Side-chain swaps in a minibinder against a cupin domain

The target is a cupin type-2 domain-containing protein, or possibly one domain of it.

Target sequence: MIRNFYNCDKEVDNNSHDGVGSIDIYRAFRRKDFDGAWDFAIRVIMPPGSSMGDHSHENDEEMYIILKGEGSMIIEGETKRVIAGDMIVNKRFGTHGLLNDSTEDIELLIIQASLK

Its site combines strands with neighbouring loops and faces the first two helices of a 94-residue minibinder.

Starting binder: NLEKQVKNLEKDVKPAKEALEALQAGKGGPLQFAILRARLQMVKGQIKRLRKAVKKSKASEAAKKRMEKRLKVLAKKRKEYKKAGEELEAAAAQ

Predicted starting complex, target first:
Amino acid sequence: MIRNFYNCDKEVDNNSHDGVGSIDIYRAFRRKDFDGAWDFAIRVIMPPGSSMGDHSHENDEEMYIILKGEGSMIIEGETKRVIAGDMIVNKRFGTHGLLNDSTEDIELLIIQASLK
Amino acid sequence: NLEKQVKNLEKDVKPAKEALEALQAGKGGPLQFAILRARLQMVKGQIKRLRKAVKKSKASEAAKKRMEKRLKVLAKKRKEYKKAGEELEAAAAQ
């Protein structure tokens, strides 16, 4: 199964996780597309000043892959700068958030897997 | 640990204060106001999460009171910066 994340329909997520502004979500793969533990694989565009608020997740892990731009990421209560090329593992039962405090869009991939 | 996360949040409020001060000095436009709002909303979310975690923690009563007091100070600062930013943005839009 081959999909291009530039050729997905745009979904808008307003105030993602009690964040600010609107982010664009392009869902390349959904839970039904996987036989294994993967839940989804998406491309996200975050305009300047937008955010995904600091939040907890369940028995799942997320990998963020920053393709373009930069911003401030909170991981387990610690704020770190992220830039293009960074790959981040947001561990199960952990907390994270991402703020675009730059003047350019952040483009990233998010891939989530659930543990049994 | 929770006390380290509260201390980290105190450090994260400093960029918001600095951004507000730059805007008060006339340095920035609509984008910088939006970034300030987003930064302060992130701080709000962190305070909310940490208050809940402190309440549920097994920390001593003394440690809980210290963390709750620090979070209350941070919540007050966040509200002050939010109000100042909104008033300044409204004045700039005229």
């Amino acid at each position: 199964m081959i999909r291009n994340f530039y050729n997905c329909d745009k979904e808008v997520d307003n105030n993602s996780h009690d964040g600010v502004g609107s982010i664009d979500i392009y869902r390349a793969f959904r839970r039904k597309d996987f036989d294994g533990a993967w839940d989804f694989a998406i491309r996200v565009i975050m305009p300047p000043g937008s955010s995904m608020g600091d939040h907890s997740h369940e028995n799942d892990e997320e990998m963020y892959i920053i393709l373009k731009g930069e911003g401030s990421m909170i991981i387990e209560g610690e704020t770190k700068r992220v830039i293009a090329g960074d790959m981040i593992v947001n561990k199960r039962f952990g907390t994270h958030g991402l703020l675009n405090d730059s003047t350019e869009d952040i483009e990233l991939l998010i891939i989530q897997a659930s543990l049994k | 640990n929770l006390e380290k996360q509260v201390k980290n949040l105190e450090k994260d409020v400093k960029p918001a204060k600095e951004a507000l001060e730059a805007l008060q000095a006339g340095k920035g436009g609509p984008l910088q106001f939006a970034i300030l709002r987003a930064r302060l909303q992130m701080v709000k979310g962190q305070i909310k999460r940490l208050r809940k975690a402190v309440k549920k923690s097994k920390a001593s009563e003394a440690a809980k009171k210290r963390m709750e007091k620090r979070l209350k100070v941070l919540a007050k600062k966040r509200k002050e910066y939010k109000k100042a930013g909104e008033e300044l943005e409204a004045a700039a839009a005229q």

All structures and binding effects here are computed, not measured. Each design alters the reference, meaning the best binder so far. Residues belong to the binder unless marked as the target's.

Q: Lys27, in a loop, has no steady target contact, and Ala38 in helix 2 rests on target Val20. Is K27E/A38S better, worse or a tie?

A: Better, by prediction, and it becomes the reference. Ser38 keeps that contact and hydrogen-bonds to the backbone of target Gly49, while Gln41 gains contacts with target Asp18 and Gly19. Glu27 stays off the interface, so the new hydroxyl is the likelier cause, though neither swap is isolated.

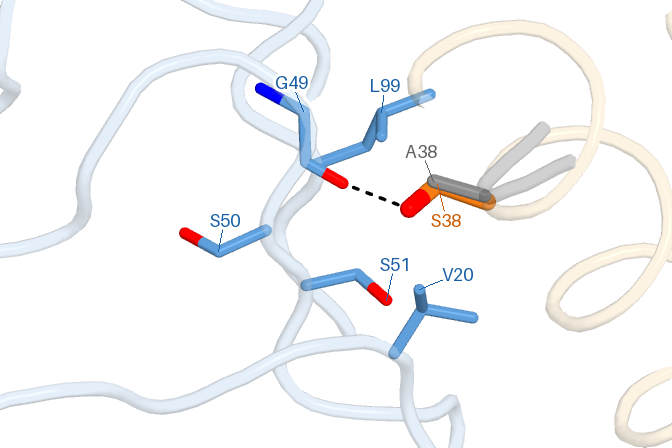
A38S, with the old side chain gray, the new one orange, and target residues including Val20, Gly49 and Ser51 blue. Dashes in these pictures mark polar contacts in a single prediction; a bond that most other predictions lack is treated as absent in the text.

Q: Asn8 in helix 1 hydrogen-bonds to the backbone of target Gly77. Does N8S leave binding intact?

A: Yes, predicted binding is essentially untouched, and the reference stays. Ser8 bonds to the backbone of target Thr79 instead and touches target Glu78, which gains a salt bridge with Lys4. Gln41 loses target Gly19, so gains and losses may cancel.

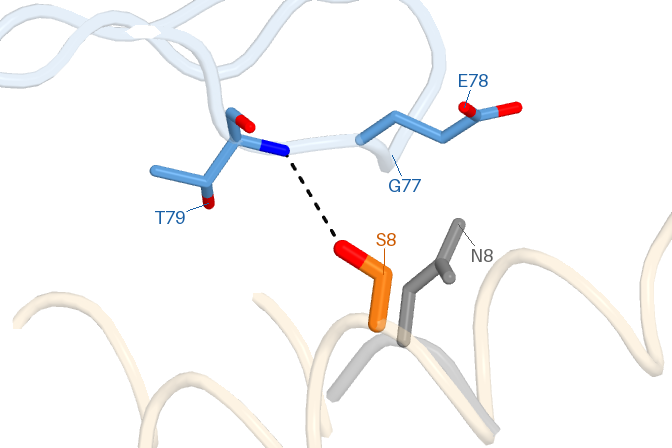
N8S beside target Gly77, Glu78 and Thr79.

Q: Asp12 in helix 1 hydrogen-bonds to target Thr79, and Arg49 in helix 2 forms a salt bridge with target Asp54 while leaning on target Thr95. Might D12N/R49Q make a weaker binder?

A: Yes, it is predicted to be weaker. The threonine contacts survive, but neutral Gln49 loses the salt bridge. That plausibly contributes, despite a new bridge between Lys44 and target Asp18.

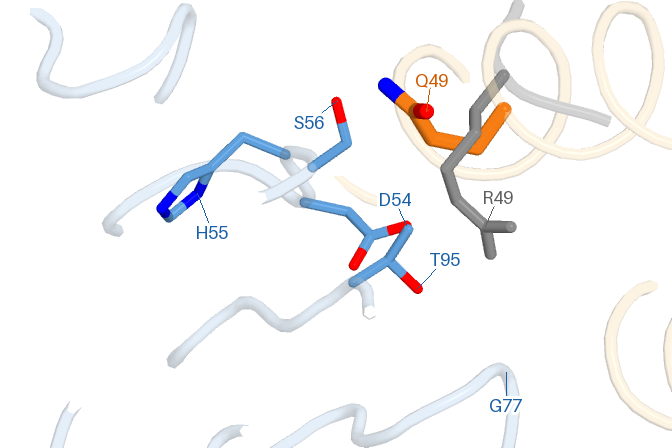
R49Q near target Asp54 and Thr95.

Q: Leu31 in helix 2 lies against target Pro48 and Thr103. Does L31A raise binding?

A: It doesn't; it lowers predicted binding sharply. Ala31 only grazes target Pro48, suggesting that a methyl group is too short to cover this patch.

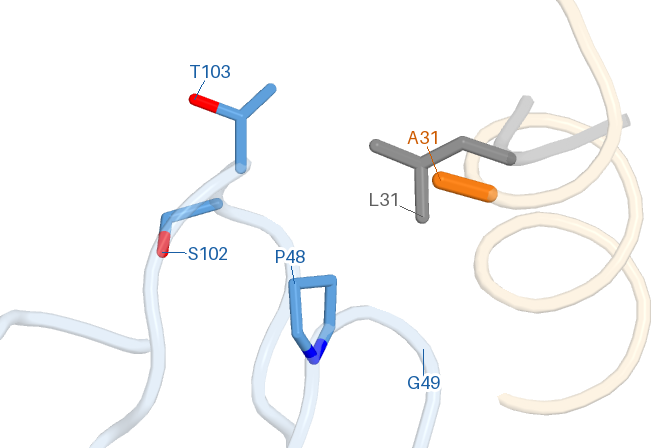
L31A beside target Pro48 and Thr103.

Q: Ala34 in helix 2 just brushes target Gly49. Is A34M likely to make the binder stickier?

A: Yes, it is predicted to be stickier, and this is the new reference. Met34 spreads over target Val20, Gly49 and Ser50, and Arg37 now meets that valine too. The long, flexible, nonpolar side chain probably fills space that alanine leaves open.

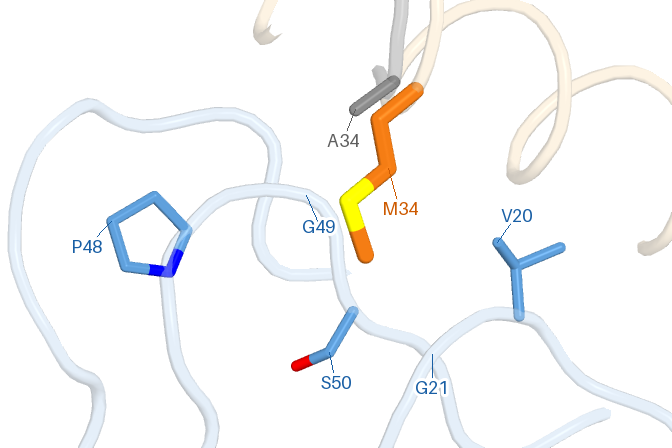
A34M with target Val20, Gly49 and Ser50.

Q: Met67 in helix 3 makes no lasting contact with the target. Would M67F strengthen the grip?

A: No, the computed grip is far weaker, and the binder cannot be placed reliably. Contacts do not explain this; a rigid ring may disturb packing between the binder's helices.

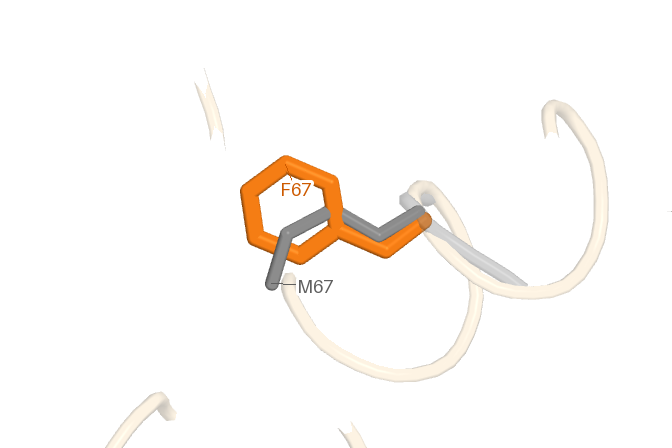
M67F laid onto the reference pose, with no target residue close enough to draw.

Q: Asp12 bonds to target Thr79, while Leu71 in helix 3 has no steady target partner. Is D12E/L71I better, worse or a tie?

A: Worse, as modelled. Glu12 keeps the hydrogen bond and Ile71 stays off the interface, so the contacts offer no explanation.

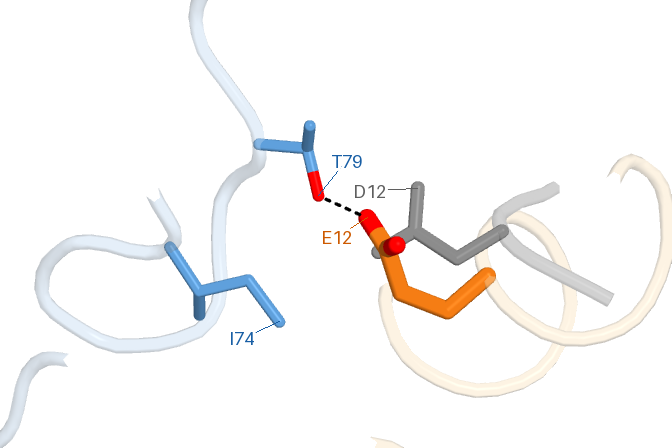
D12E near target Ile74 and Thr79.

Q: Val43 in helix 2 also lacks a steady target contact. With Asp12 again the partner of target Thr79, does D12E/V43A leave binding intact?

A: No, it severely impairs predicted binding, and no dependable pose emerges. This pair alone cannot show which swap is responsible.

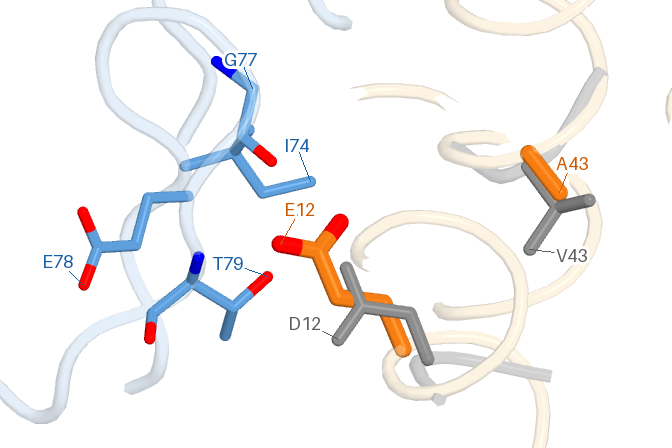
D12E/V43A laid onto the reference pose near target Ile74, Gly77, Glu78 and Thr79.

Q: Gln5 in helix 1 skims target Glu76 and Gly77, and Arg49 engages target Asp54 and Thr95. Might Q5H/R49L make a weaker binder?

A: Yes, much weaker by prediction, with its placement uncertain. Leucine cannot form a salt bridge, which fits the earlier decline with Gln49, although both designs carry a second swap.

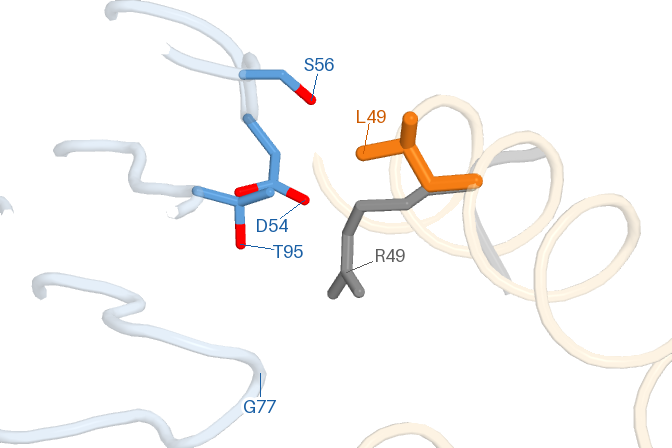
R49L laid onto the reference pose near target Asp54 and Thr95.

Q: Ile47 sits in helix 2 without consistently touching the target. Does I47V raise binding?

A: It doesn't; computed binding falls steeply, and no convincing complex forms. The interface gives no reason, but losing one carbon may loosen the packing that supports this helix.

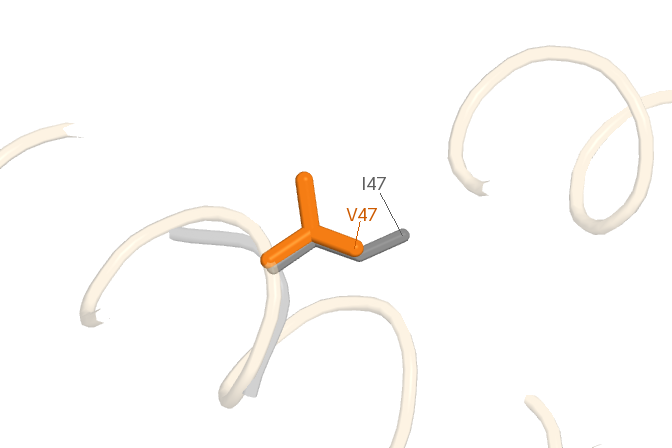
I47V laid onto the reference pose, with no target residue near enough to show.

Q: Is D12E by itself, lengthening the side chain that bonds to target Thr79, likely to make the binder stickier?

A: No, it is expected to be far less sticky, with no trustworthy pose. The charge is unchanged, so length seems to matter. This swap could account for the D12E/V43A result, though why the loss is milder alongside L71I is unclear.

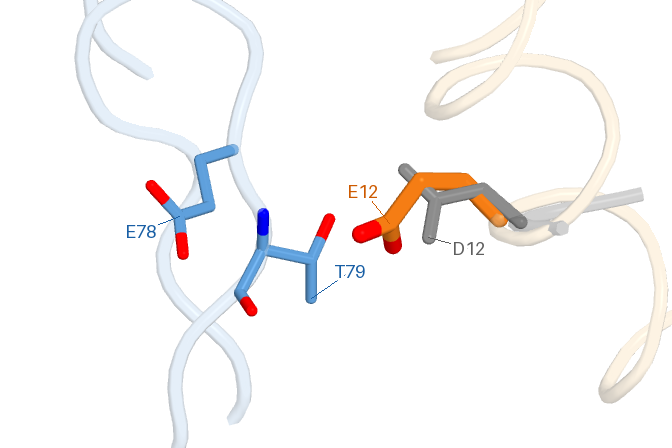
D12E laid onto the reference pose beside target Glu78 and Thr79.

Q: Met34 covers target Val20, Gly49 and Ser50, and Met42 in helix 2 nestles against target Gly53, Asp54, Ile74 and Gly97. Would M34K/M42F strengthen the grip?

A: No, it greatly weakens the predicted grip. Lys34 trades the packing for a hydrogen bond to the backbone of target Pro48. Phe42 leaves target Asp54 and adds target Ser51, Leu98 and Leu99, while Leu31, Arg37 and Ser38 lose contacts. Either the charge or the bulky ring may unseat the helix.

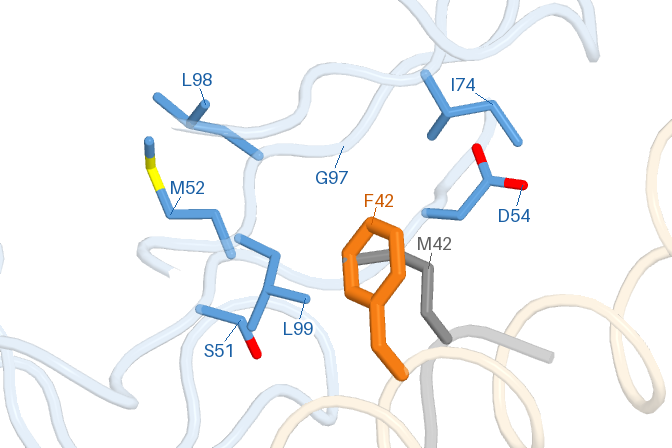
M42F among target Ser51, Ile74, Gly97, Leu98 and Leu99.

Q: Arg39 in helix 2 lies along target Leu99 and Asp101, forming a salt bridge with the latter, while Val43 has no steady target contact. Is R39M/V43A better, worse or a tie?

A: Better, as computed, and both swaps join the reference. Met39 merely brushes target Leu99 and Ala43 stays off the interface, but Gln5 settles on target Gly77 and Met42 reaches target Leu98. The helices may seat more comfortably, though neither swap can take sole credit. This salt bridge appears dispensable.

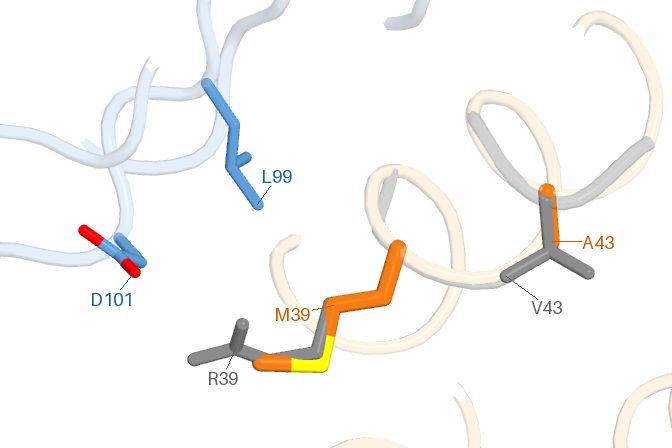
R39M/V43A with target Leu99 and Asp101.

Q: Met34 covers target Val20, Gly49 and Ser50, and Ser38 now hydrogen-bonds to target Gly49 and Ser51. Does M34A/S38A leave binding intact?

A: No, restoring both alanines badly impairs modelled binding. Ala34 scarcely reaches target Gly49, and Ala38 touches target Val20 but makes neither hydrogen bond. Arg37 and Gln41 also lose packing, which supports the idea that this patch underlies the earlier gains.

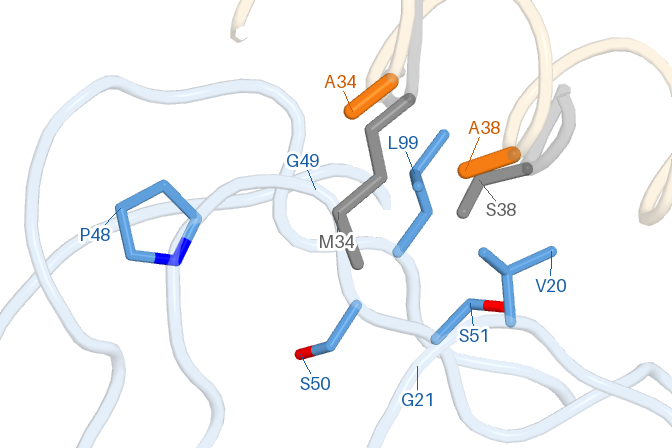
M34A/S38A near target Val20, Gly49, Ser50 and Ser51.

Q: Leu31 rests on target Pro48 and Thr103, and Gln46 in helix 2 on target Asp54 and Ile74. Might L31Y/Q46N make a weaker binder?

A: Yes, far weaker in the prediction, with no reliable bound arrangement. Tyrosine may be too large for the leucine's place, or asparagine too short to reach across.

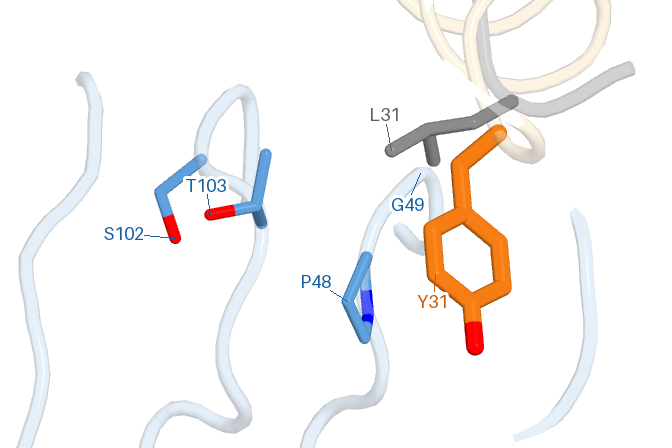
L31Y laid onto the reference pose beside target Pro48 and Thr103.

Q: Gln41 in helix 2 lies against target Asp18, Gly19 and Val20, hydrogen-bonding to the aspartate's backbone and side chain. Met34 spans target Val20, Gly49 and Ser50. Does M34T/Q41K raise binding?

A: It doesn't; predicted binding drops. Lys41 forms a salt bridge with target Asp18 and bonds to the backbone of target Gly19. However, Thr34 reaches only target Gly49, Arg37 leaves target Val20, and Ser38 loses target Ser51. The new charge pair apparently cannot offset these losses.

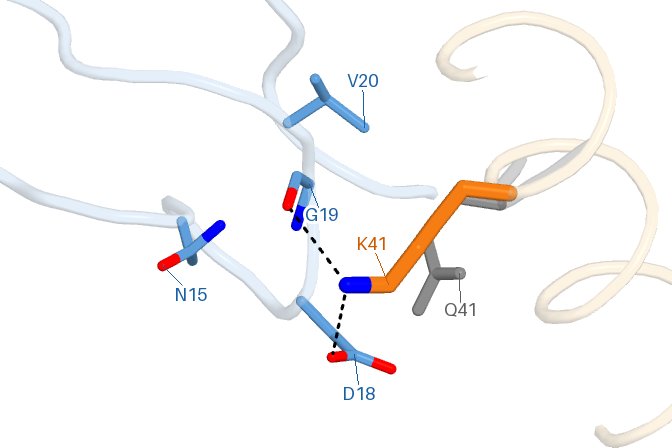
Q41K beside target Asp18, Gly19 and Val20.

Q: Gln5 touches target Gly77, and Arg37 in helix 2 leans on target Val20. Would Q5M/R37K strengthen the grip?

A: No, the modelled grip weakens. Lys37 keeps its contact, but Met5 only skims target Glu76 and Gly77, and Gln41 loses target Gly19. That looser fit may outweigh Arg49's added contacts with target Asp54.

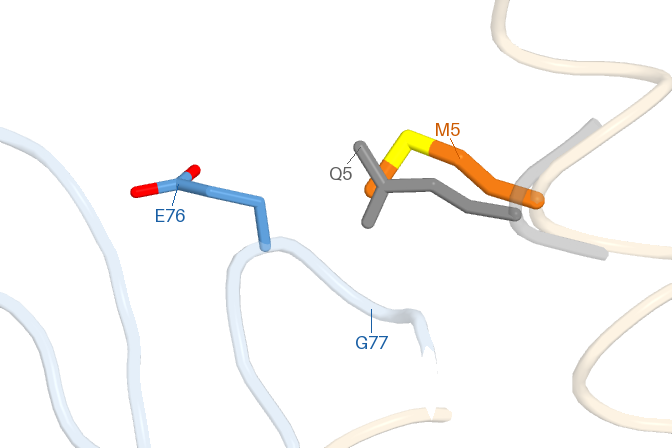
Q5M near target Glu76 and Gly77.

The best design overall carries K27E/A34M/A38S/R39M/V43A. It is predicted to bind far better than the starting binder, with a confidently modelled interface.

Final binder: NLEKQVKNLEKDVKPAKEALEALQAGEGGPLQFMILRSMLQMAKGQIKRLRKAVKKSKASEAAKKRMEKRLKVLAKKRKEYKKAGEELEAAAAQ

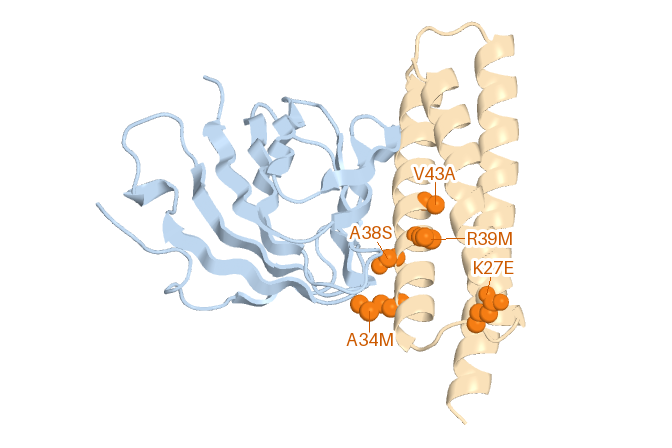
The final complex, with the target pale blue, the binder pale orange, and side chains that differ from the start as orange spheres.

The predictions favor an interface carried mainly by helix 2, with nonpolar side chains long enough to reach the target. Leu31 covers target Pro48 and Thr103, Met34 spans target Val20, Gly49 and Ser50, and Met42 lies on the strands around target Ile74 and Gly97.

Around these, they favor well-placed polar groups: a small hydroxyl at position 38 for target Gly49 and Ser51, the Gln41 amide for target Asp18, the positive Arg49 for target Asp54, and the short Asp12 for target Thr79. Gln5, Arg37 and Gln46 add packing. The evidence for positions 5, 37, 38, 41, 42, 46 and 49 comes only from paired swaps, so those preferences are less certain.

The predictions argue against shrinking Leu31, lengthening Asp12, or putting a short or charged residue at position 34. A salt bridge is no guarantee of a better result, as the designs changing Arg39 and Gln41 show. Ile47 and Met67 are best kept, probably because they support the fold that presents the binding helix.